The target is a DUF4318 domain-containing protein from Clostridia: MHKMFKKAFDVPYEDISEYPTPAKAMEAISKYCEANGETCVFTGDDEVEISGIKYEICRGVSPLNLGYGIACKEK

The starting antibody Fv, with its heavy and light chains each numbered sequentially: VH: QVQLVQSGAEVKKPGASVKVSCKASGYTSTYYLLHWVRQAPGQGLEWMGRISFHKGRTKYAPRLQDRVTMTRDTSTSTVYMELSSLRSEDTAVYYCARTVSFKKLYWGQGTTVTVSS VL: DVVMTQSPLSLPVTLGQPASISCKSSQSPLDKLGKDNLNWFQQRPGQSPRRLIYWASTLVSGVPDRFSGSGSGTDFTLKISRVEAEDVGVYYCMQIDDRSITFGQGTRLEIK

Predicted structure:
């Protein structure tokens, strides 16, 4: 009945010419969460819980950046 | 205010080279990619390649990789695209386009290159 | 080389009616994490292109929600639910992978 909406968002990743490693992605996501007052808990290699919502961590080519990037997509 | 200002129109003969410049102003991050895209008269968009401004690393479209060279000058915030061995089918408007992480895509005004005998 | 094939190449539409543009890729743009690296661009007459959609279906902020994208595998679609006069222009699909960026040939949308 109510509209269901899965959230996807890009995470700031400064060096879009370089492929993001898992460590770089965790670092960028942690900075994002801190800057936005969100709680983030990494729950797997490519999974993070941000303020109670589980997200898949997407690392690689970013259609938005037209380069490399990091994004989170709600599971 | 972010601006990408390209060099002026060029007329070239077949077999020559052309070098188009794209100068960024208004925002100073060095962590951007600058793409080059061309559009022949009445035709669609063709990606030519890109250069990372910070590191100068390039990737070129496979069809053009042996004729295109991209460089940058960090002191002037300018990127250059050079296309060699020009042919009449290289007649097009050449655009630079800038991306940064988490930012909108910005386009230059375009540079018309005409290749004629 | 990835080839992006659009149809139709010319699309006359009556104001207020829906429009649909097809894009077929010679190779799947699906990445390792299950995301389609597929964009849609609009180029209005006399203007630089602007991006409408990335990840095949994610609308860029500020783009009207009458635009939507869908598809999977190699077949993707851009839809406009009700065409307005400002929608006149050429629409391009575009894929990106580790090697290159490739545009479709474009679809010219015109008002009948």
């Amino acid at each position: 009945m109510h509209k269901m909406f899965k959230k996807a968002f890009d995470v700031p990743y400064e060096d879009i010419s370089e492929y993001p490693t898992p460590a770089k992605a965790m670092e960028a996501i942690s900075k994002y969460c801190e800057a936005n007052g969100e709680t983030c808990v990494f729950t797997g290699d490519d999974e993070v819980e941000i303020s109670g919502i589980k997200y898949e961590i997407c690392r690689g080519v970013s259609p938005l950046n037209l380069g490399y990037g990091i994004a989170c997509k709600e599971k | 205010q972010v601006q990408l200002v390209q060099s002026g129109a060029e007329v070239k003969k077949p077999g020559a080279s052309v070098k188009v410049s794209c100068k960024a102003s208004g925002y100073t991050s060095t962590y951007y990619l600058l793409h080059w895209v061309r559009q022949a008269p009445g035709q669609g968009l063709e990606w030519m390649g890109r250069i990372s401004f910070h590191k100068g690393r390039t990737k070129y479209a496979p069809r053009l990789q042996d004729r295109v060279t991209m460089t940058r000058d960090t002191s002037t915030s300018t990127v250059y695209m050079e296309l060699s061995s020009l042919r009449s089918e290289d007649t097009a408007v050449y655009y630079c386009a800038r991306t940064v992480s988490f930012k909108k895509l910005y386009w230059g005004q375009g540079t018309t290159v005409t290749v004629s005998s | 080389d990835v080839v992006m094939t659009q149809s139709p190449l010319s699309l006359p539409v009556t104001l207020g009616q829906p429009a649909s543009i097809s894009c077929k890729s010679s190779q799947s743009p699906l990445d390792k994490l299950g995301k389609d690296n597929l964009n849609w661009f609009q180029q209005r007459p006399g203007q630089s292109p602007r991006r409408l959609i990335y990840w095949a279906s994610t609308l860029v902020s500020g783009v009207p929600d009458r635009f939507s994208g869908s598809g999977s595998g190699t077949d993707f679609t851009l839809k406009i639910s009700r065409v307005e006069a400002e929608d006149v222009g050429v629409y391009y699909c575009m894929q990106i992978d580790d090697r290159s960026i490739t545009f479709g040939q474009g679809t010219r949308l015109e008002i009948k």

Nothing here rests on measurement; all structures and effects on binding are predicted.

The first mutant changes heavy Leu33 to Ile in CDR-H1, and is predicted to be detrimental to binding. Leu33 rests against target Ile16 and Ser17, whereas the Ile version cannot be placed reliably on the target. The two side chains are the same size, so the trouble may be shape, as Ile branches closer to the backbone. The starting design remains the template, meaning the best design so far, on which the next mutant is built.

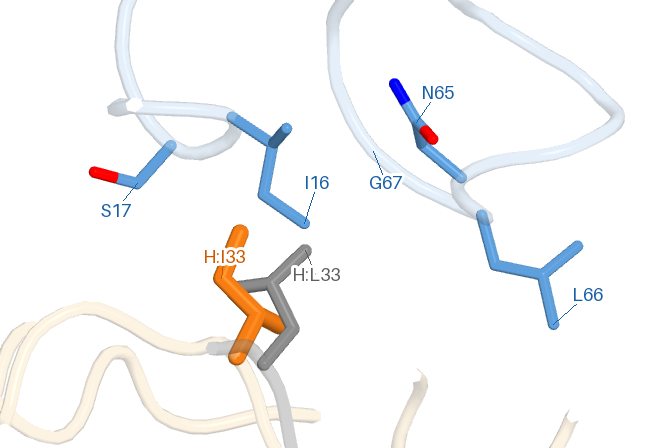
Heavy Leu33 to Ile, overlaid on the template's pose near target Ile16, Ser17 and Leu66, with the old side chain gray, the new one orange and target residues blue. The close-ups each come from a single predicted structure, whose polar contacts are dashed; only those that persist from model to model count as bonds in the text.

Against the template, heavy Leu105 to Ile in CDR-H3 likely wins on binding by a wide margin. Leu105 packs against target Leu66, while Ile105 only grazes it. A lighter contact does not explain the gain, though Ile might help the loop settle while keeping the position hydrophobic. This mutant becomes the template.

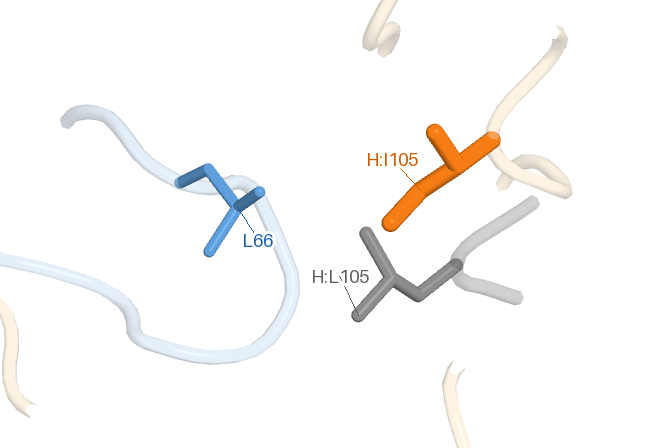
Heavy Leu105 to Ile beside target Leu66.

When binding is computed for heavy Arg50 to Leu in CDR-H2, the replacement hurts badly. Arg50 lightly brushes target Ser17, Leu66, Gly67 and Tyr68, and with Leu no convincing complex emerges. Such faint contacts hardly account for so large a loss, but a branched, wholly nonpolar side chain may sit poorly among the nearby polar groups. Arg stays.

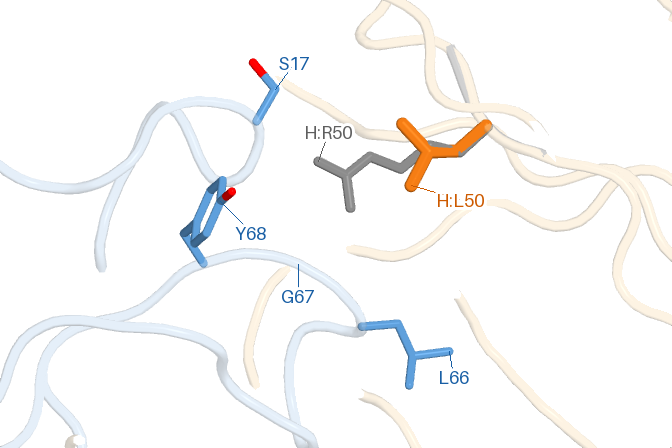
Heavy Arg50 to Leu, overlaid on the template's pose with target Ser17, Leu66, Gly67 and Tyr68.

Applied to this binder, heavy Val100 to Gln in CDR-H3 is predicted to benefit binding. Both residues make only glancing contact with target Ile16 and Asn65, and neighboring heavy Ser101 loses its packing against target Tyr13. The contacts offer no clear reason for the improvement, which could come from the loop's conformation. Gln100 is carried forward with Ile105.

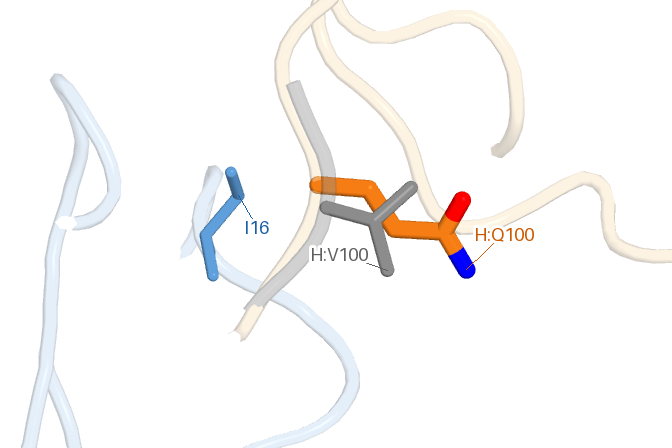
Heavy Val100 to Gln beside target Ile16.

Compared with that new template, heavy Ser101 to Gly likely loses heavily on binding. This CDR-H3 serine hydrogen-bonds to the backbone of target Tyr13, and the Gly mutant has no dependable binding pose. Gly removes the hydroxyl and makes the backbone more flexible, either of which could loosen the loop's hold. Ser is retained.

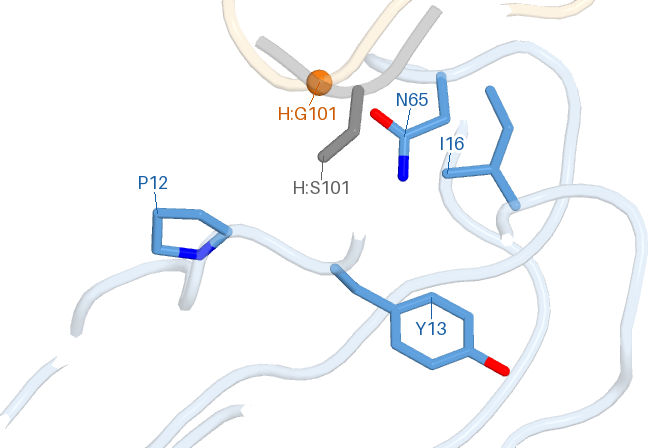
Heavy Ser101 to Gly with target Pro12, Tyr13, Ile16 and Asn65.

Modelled binding is neither helped nor hurt by heavy Leu34 to Ile in CDR-H1. Neither residue keeps a steady contact with the target, so exchanging one hydrophobic side chain for another plausibly leaves the binding surface alone. The template keeps Leu.

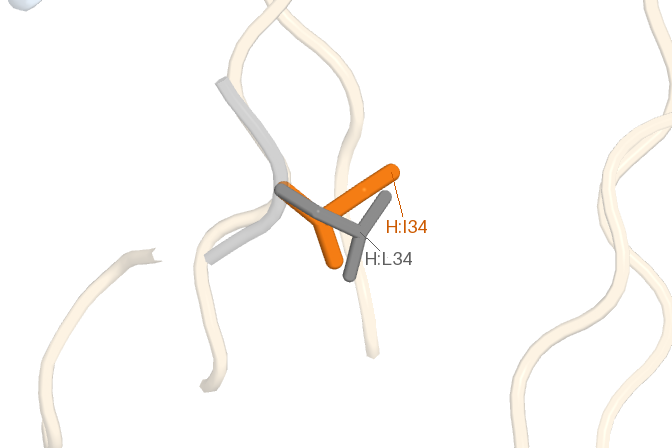
Heavy Leu34 to Ile, with no target residue close enough to draw.

Heavy Tyr31 to Gly, also in CDR-H1, is predicted to be neutral for binding. Tyr31 lies against target Glu14 and Asp15, while Gly merely skims those residues and Ile16. Meanwhile, heavy Ser101 regains its packing on target Tyr13. Either the aromatic ring contributes little against this acidic stretch, or the restored contact offsets its loss. The replacement is not adopted.

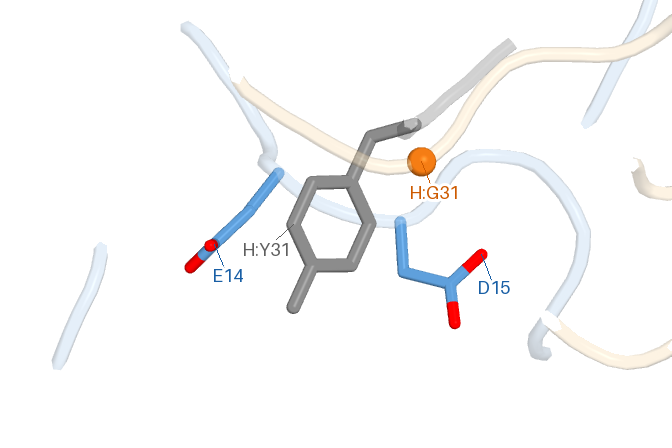
Heavy Tyr31 to Gly beside target Glu14 and Asp15.

Set against the template, light Asp97 to Val in CDR-L3 likely loses a great deal of binding. Asp97 only just reaches target Val61, yet the Val mutant yields no trustworthy complex. A hydrophobic partner for Val61 sounds reasonable, but Asp may be supporting the shape of its own loop, a role that target contacts would not reveal. Asp stays.

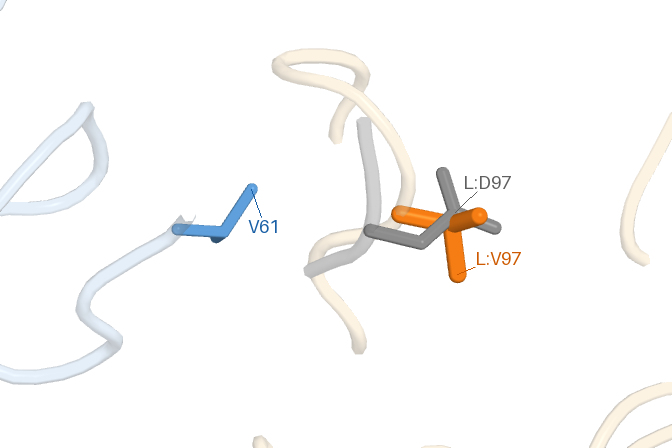
Light Asp97 to Val beside target Val61.

Evaluating heavy Leu33 to Tyr gives a sharp drop in predicted binding. In place of Leu's packing against target Ile16 and Ser17, there is again no reliable pose. Tyr may simply be too bulky. Together with the Ile result, this suggests a site sensitive to both size and branching, and the template keeps Leu.

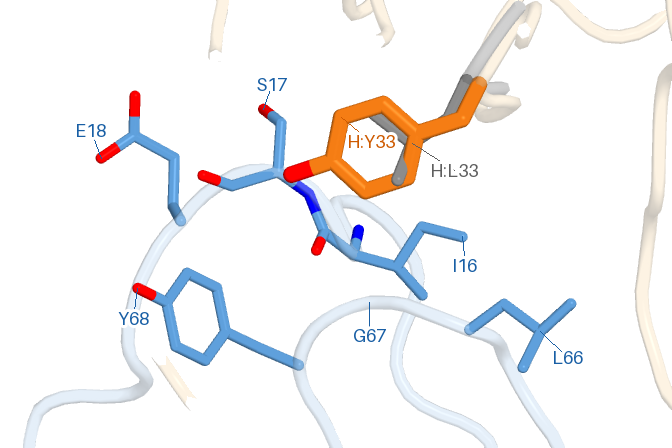
Heavy Leu33 to Tyr, overlaid on the template's pose near target Ile16, Ser17, Glu18 and Tyr68.

In this binder, heavy Ser101 to Tyr is expected to be highly detrimental to binding. Ser supplies the hydrogen bond to the target's Tyr13 backbone, while the mutant finds no well-defined placement. With both Gly and Tyr faring badly, the position seems to need a small polar group that can approach the target's main chain closely. Ser again remains.

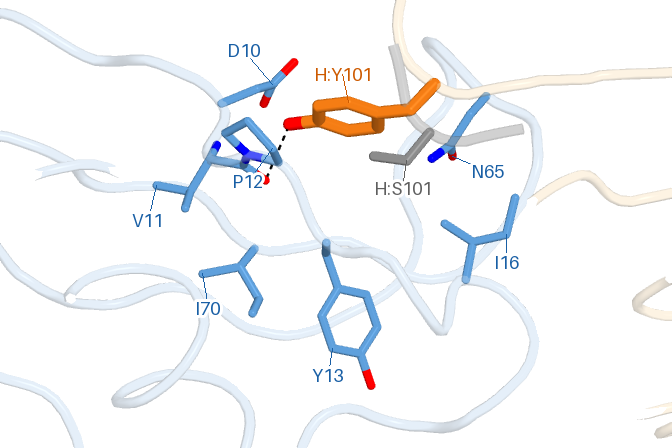
Heavy Ser101 to Tyr with nearby target residues, including Pro12, Tyr13 and Asn65.

Against the template, light Ile96 to Leu in CDR-L3 likely ties on binding. Both side chains nestle against target Val61, Pro63 and Leu66. This nonpolar patch apparently accepts either branching pattern at the same hydrophobic bulk. Ile is kept.

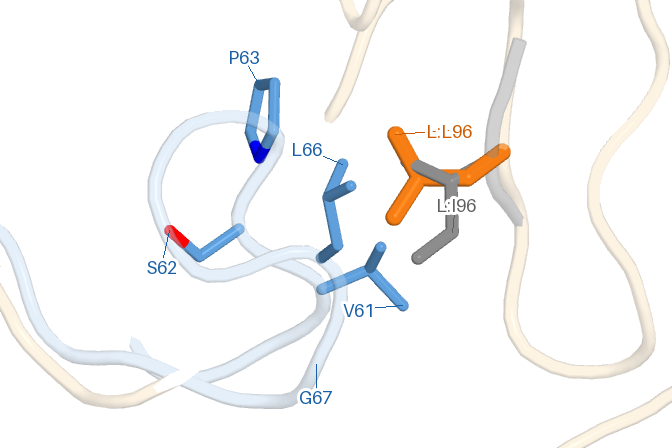
Light Ile96 to Leu near target Val61, Pro63 and Leu66.

Computed binding suffers greatly with light Tyr54 to Trp. This framework tyrosine leans on target Leu64, and the Trp mutant cannot be positioned with confidence. Although both residues are aromatic, the larger double ring probably does not fit the available space. The template is unchanged.

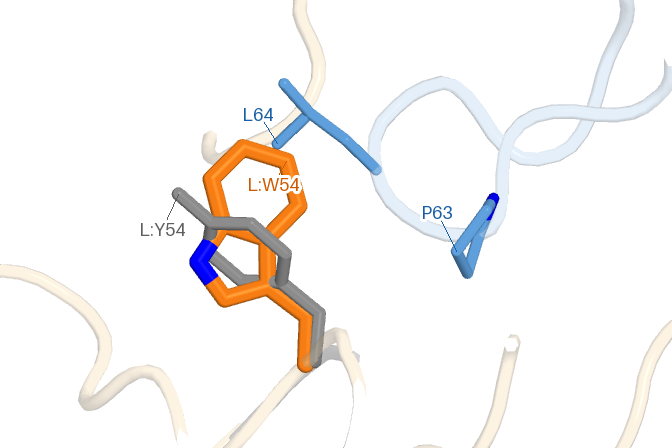
Light Tyr54 to Trp, overlaid on the template's pose with target Pro63 and Leu64.

Applied to the template, light Pro29 to Val in CDR-L1 is predicted to improve binding. Neither residue consistently touches the target, so any explanation is indirect. Removing proline's backbone constraint might let the loop present its other residues more favorably. Val29 joins the template.

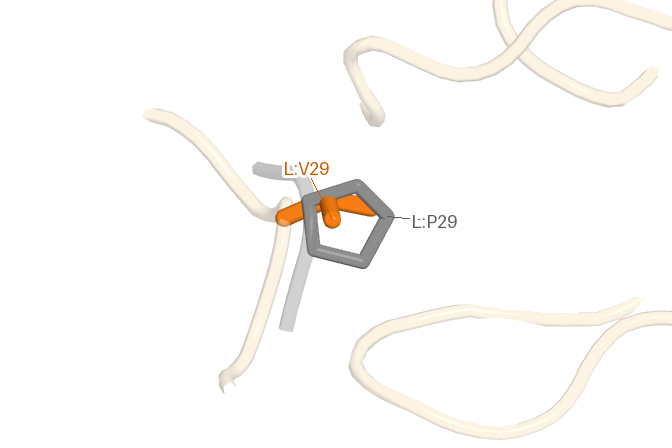
Light Pro29 to Val, with no target residue close enough to draw.

Next to this updated template, heavy Thr99 to Phe in CDR-H3 likely loses on binding by a large margin. Thr99 hydrogen-bonds to the backbone of target Asn65 and packs against Leu66, while the Phe mutant gives no credible bound arrangement. Thr offers both a hydroxyl and a methyl in very little space. Phe lacks the hydroxyl and probably crowds the target loop, so Thr stays.

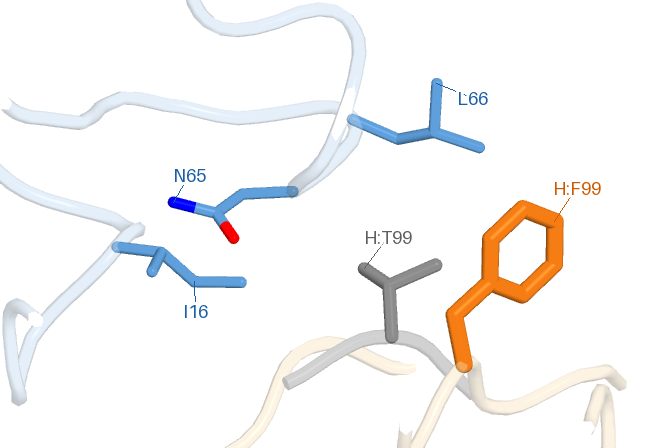
Heavy Thr99 to Phe, overlaid on the template's pose with target Ile16, Asn65 and Leu66.

When binding is modelled for heavy Arg50 to His, the replacement neither helps nor hurts. In this template Arg50 only grazes target Ser17. His makes no lasting target contact, and heavy Lys59 loses its hydrogen bond to target Tyr68. Since His is tolerated where Leu is not, polarity may matter more here than Arg's reach, although the two mutants come from different templates. Arg is retained.

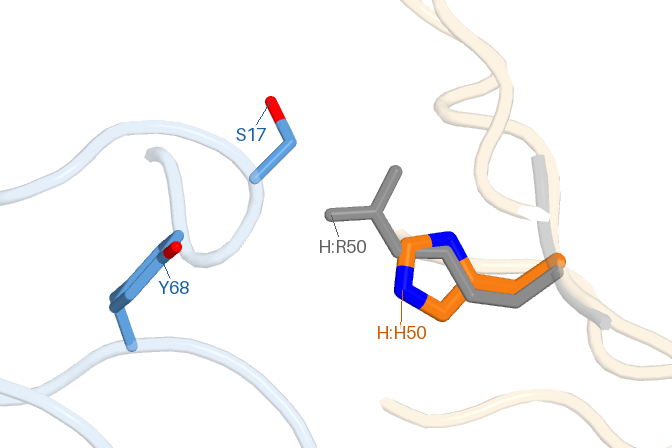
Heavy Arg50 to His with target Ser17 and Tyr68.

The best design overall combines heavy Leu105 to Ile, heavy Val100 to Gln and light Pro29 to Val. It has a confidently modelled interface and is predicted to bind far better than the start: VH: QVQLVQSGAEVKKPGASVKVSCKASGYTSTYYLLHWVRQAPGQGLEWMGRISFHKGRTKYAPRLQDRVTMTRDTSTSTVYMELSSLRSEDTAVYYCARTQSFKKIYWGQGTTVTVSS VL: DVVMTQSPLSLPVTLGQPASISCKSSQSVLDKLGKDNLNWFQQRPGQSPRRLIYWASTLVSGVPDRFSGSGSGTDFTLKISRVEAEDVGVYYCMQIDDRSITFGQGTRLEIK

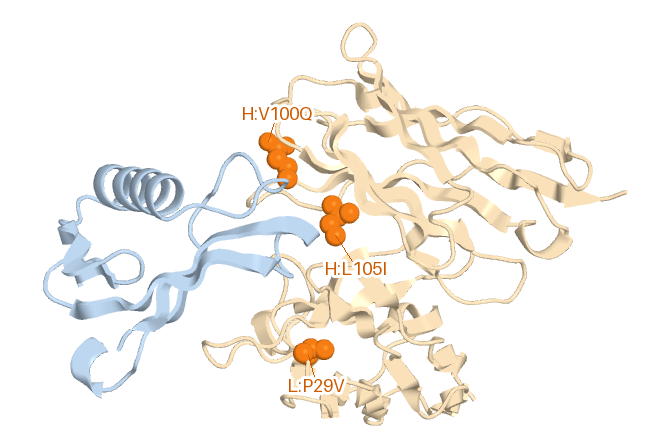
The final complex, with the target pale blue, the binder pale orange and side chains that differ from the start as orange spheres.

The predictions favor a binder that surrounds the target's stretch from Val61 to Leu66 with hydrophobic surfaces while hydrogen-bonding to its backbone. Light Tyr54, Trp55, Met94 and Ile96 provide aromatic and aliphatic packing, with Leu serving about as well at light position 96. Heavy His35 and Thr99, together with light Asn39 and Arg51, supply the bonds to the backbone.

Along the target's stretch from Asp10 to Glu18, the favored design uses a small polar Ser at heavy 101 for the Tyr13 backbone, Leu at heavy 33 against Ile16 and Ser17, and Phe at heavy 102 over Asp10, Val11 and Pro12. Positive charges meet the acidic residues, with heavy Lys55 pairing with target Asp15 and Glu18, and heavy Arg57 with Glu18. Elsewhere, light Leu33 packs against target Glu56, Cys58 and Lys73, while heavy Lys59 and light Asp98 hydrogen-bond to target Tyr68. Positions that no mutant changes are supported only by their modelled contacts.

The predictions argue against larger aromatic replacements at heavy 33, 99 and 101 or light 54. They also disfavor Ile at heavy 33, Gly at heavy 101, and the nonpolar replacements tried for heavy Arg50 and light Asp97. They favor preserving the close contacts and pairing them with heavy Ile105, heavy Gln100 and light Val29, loop residues that themselves touch the target little or not at all.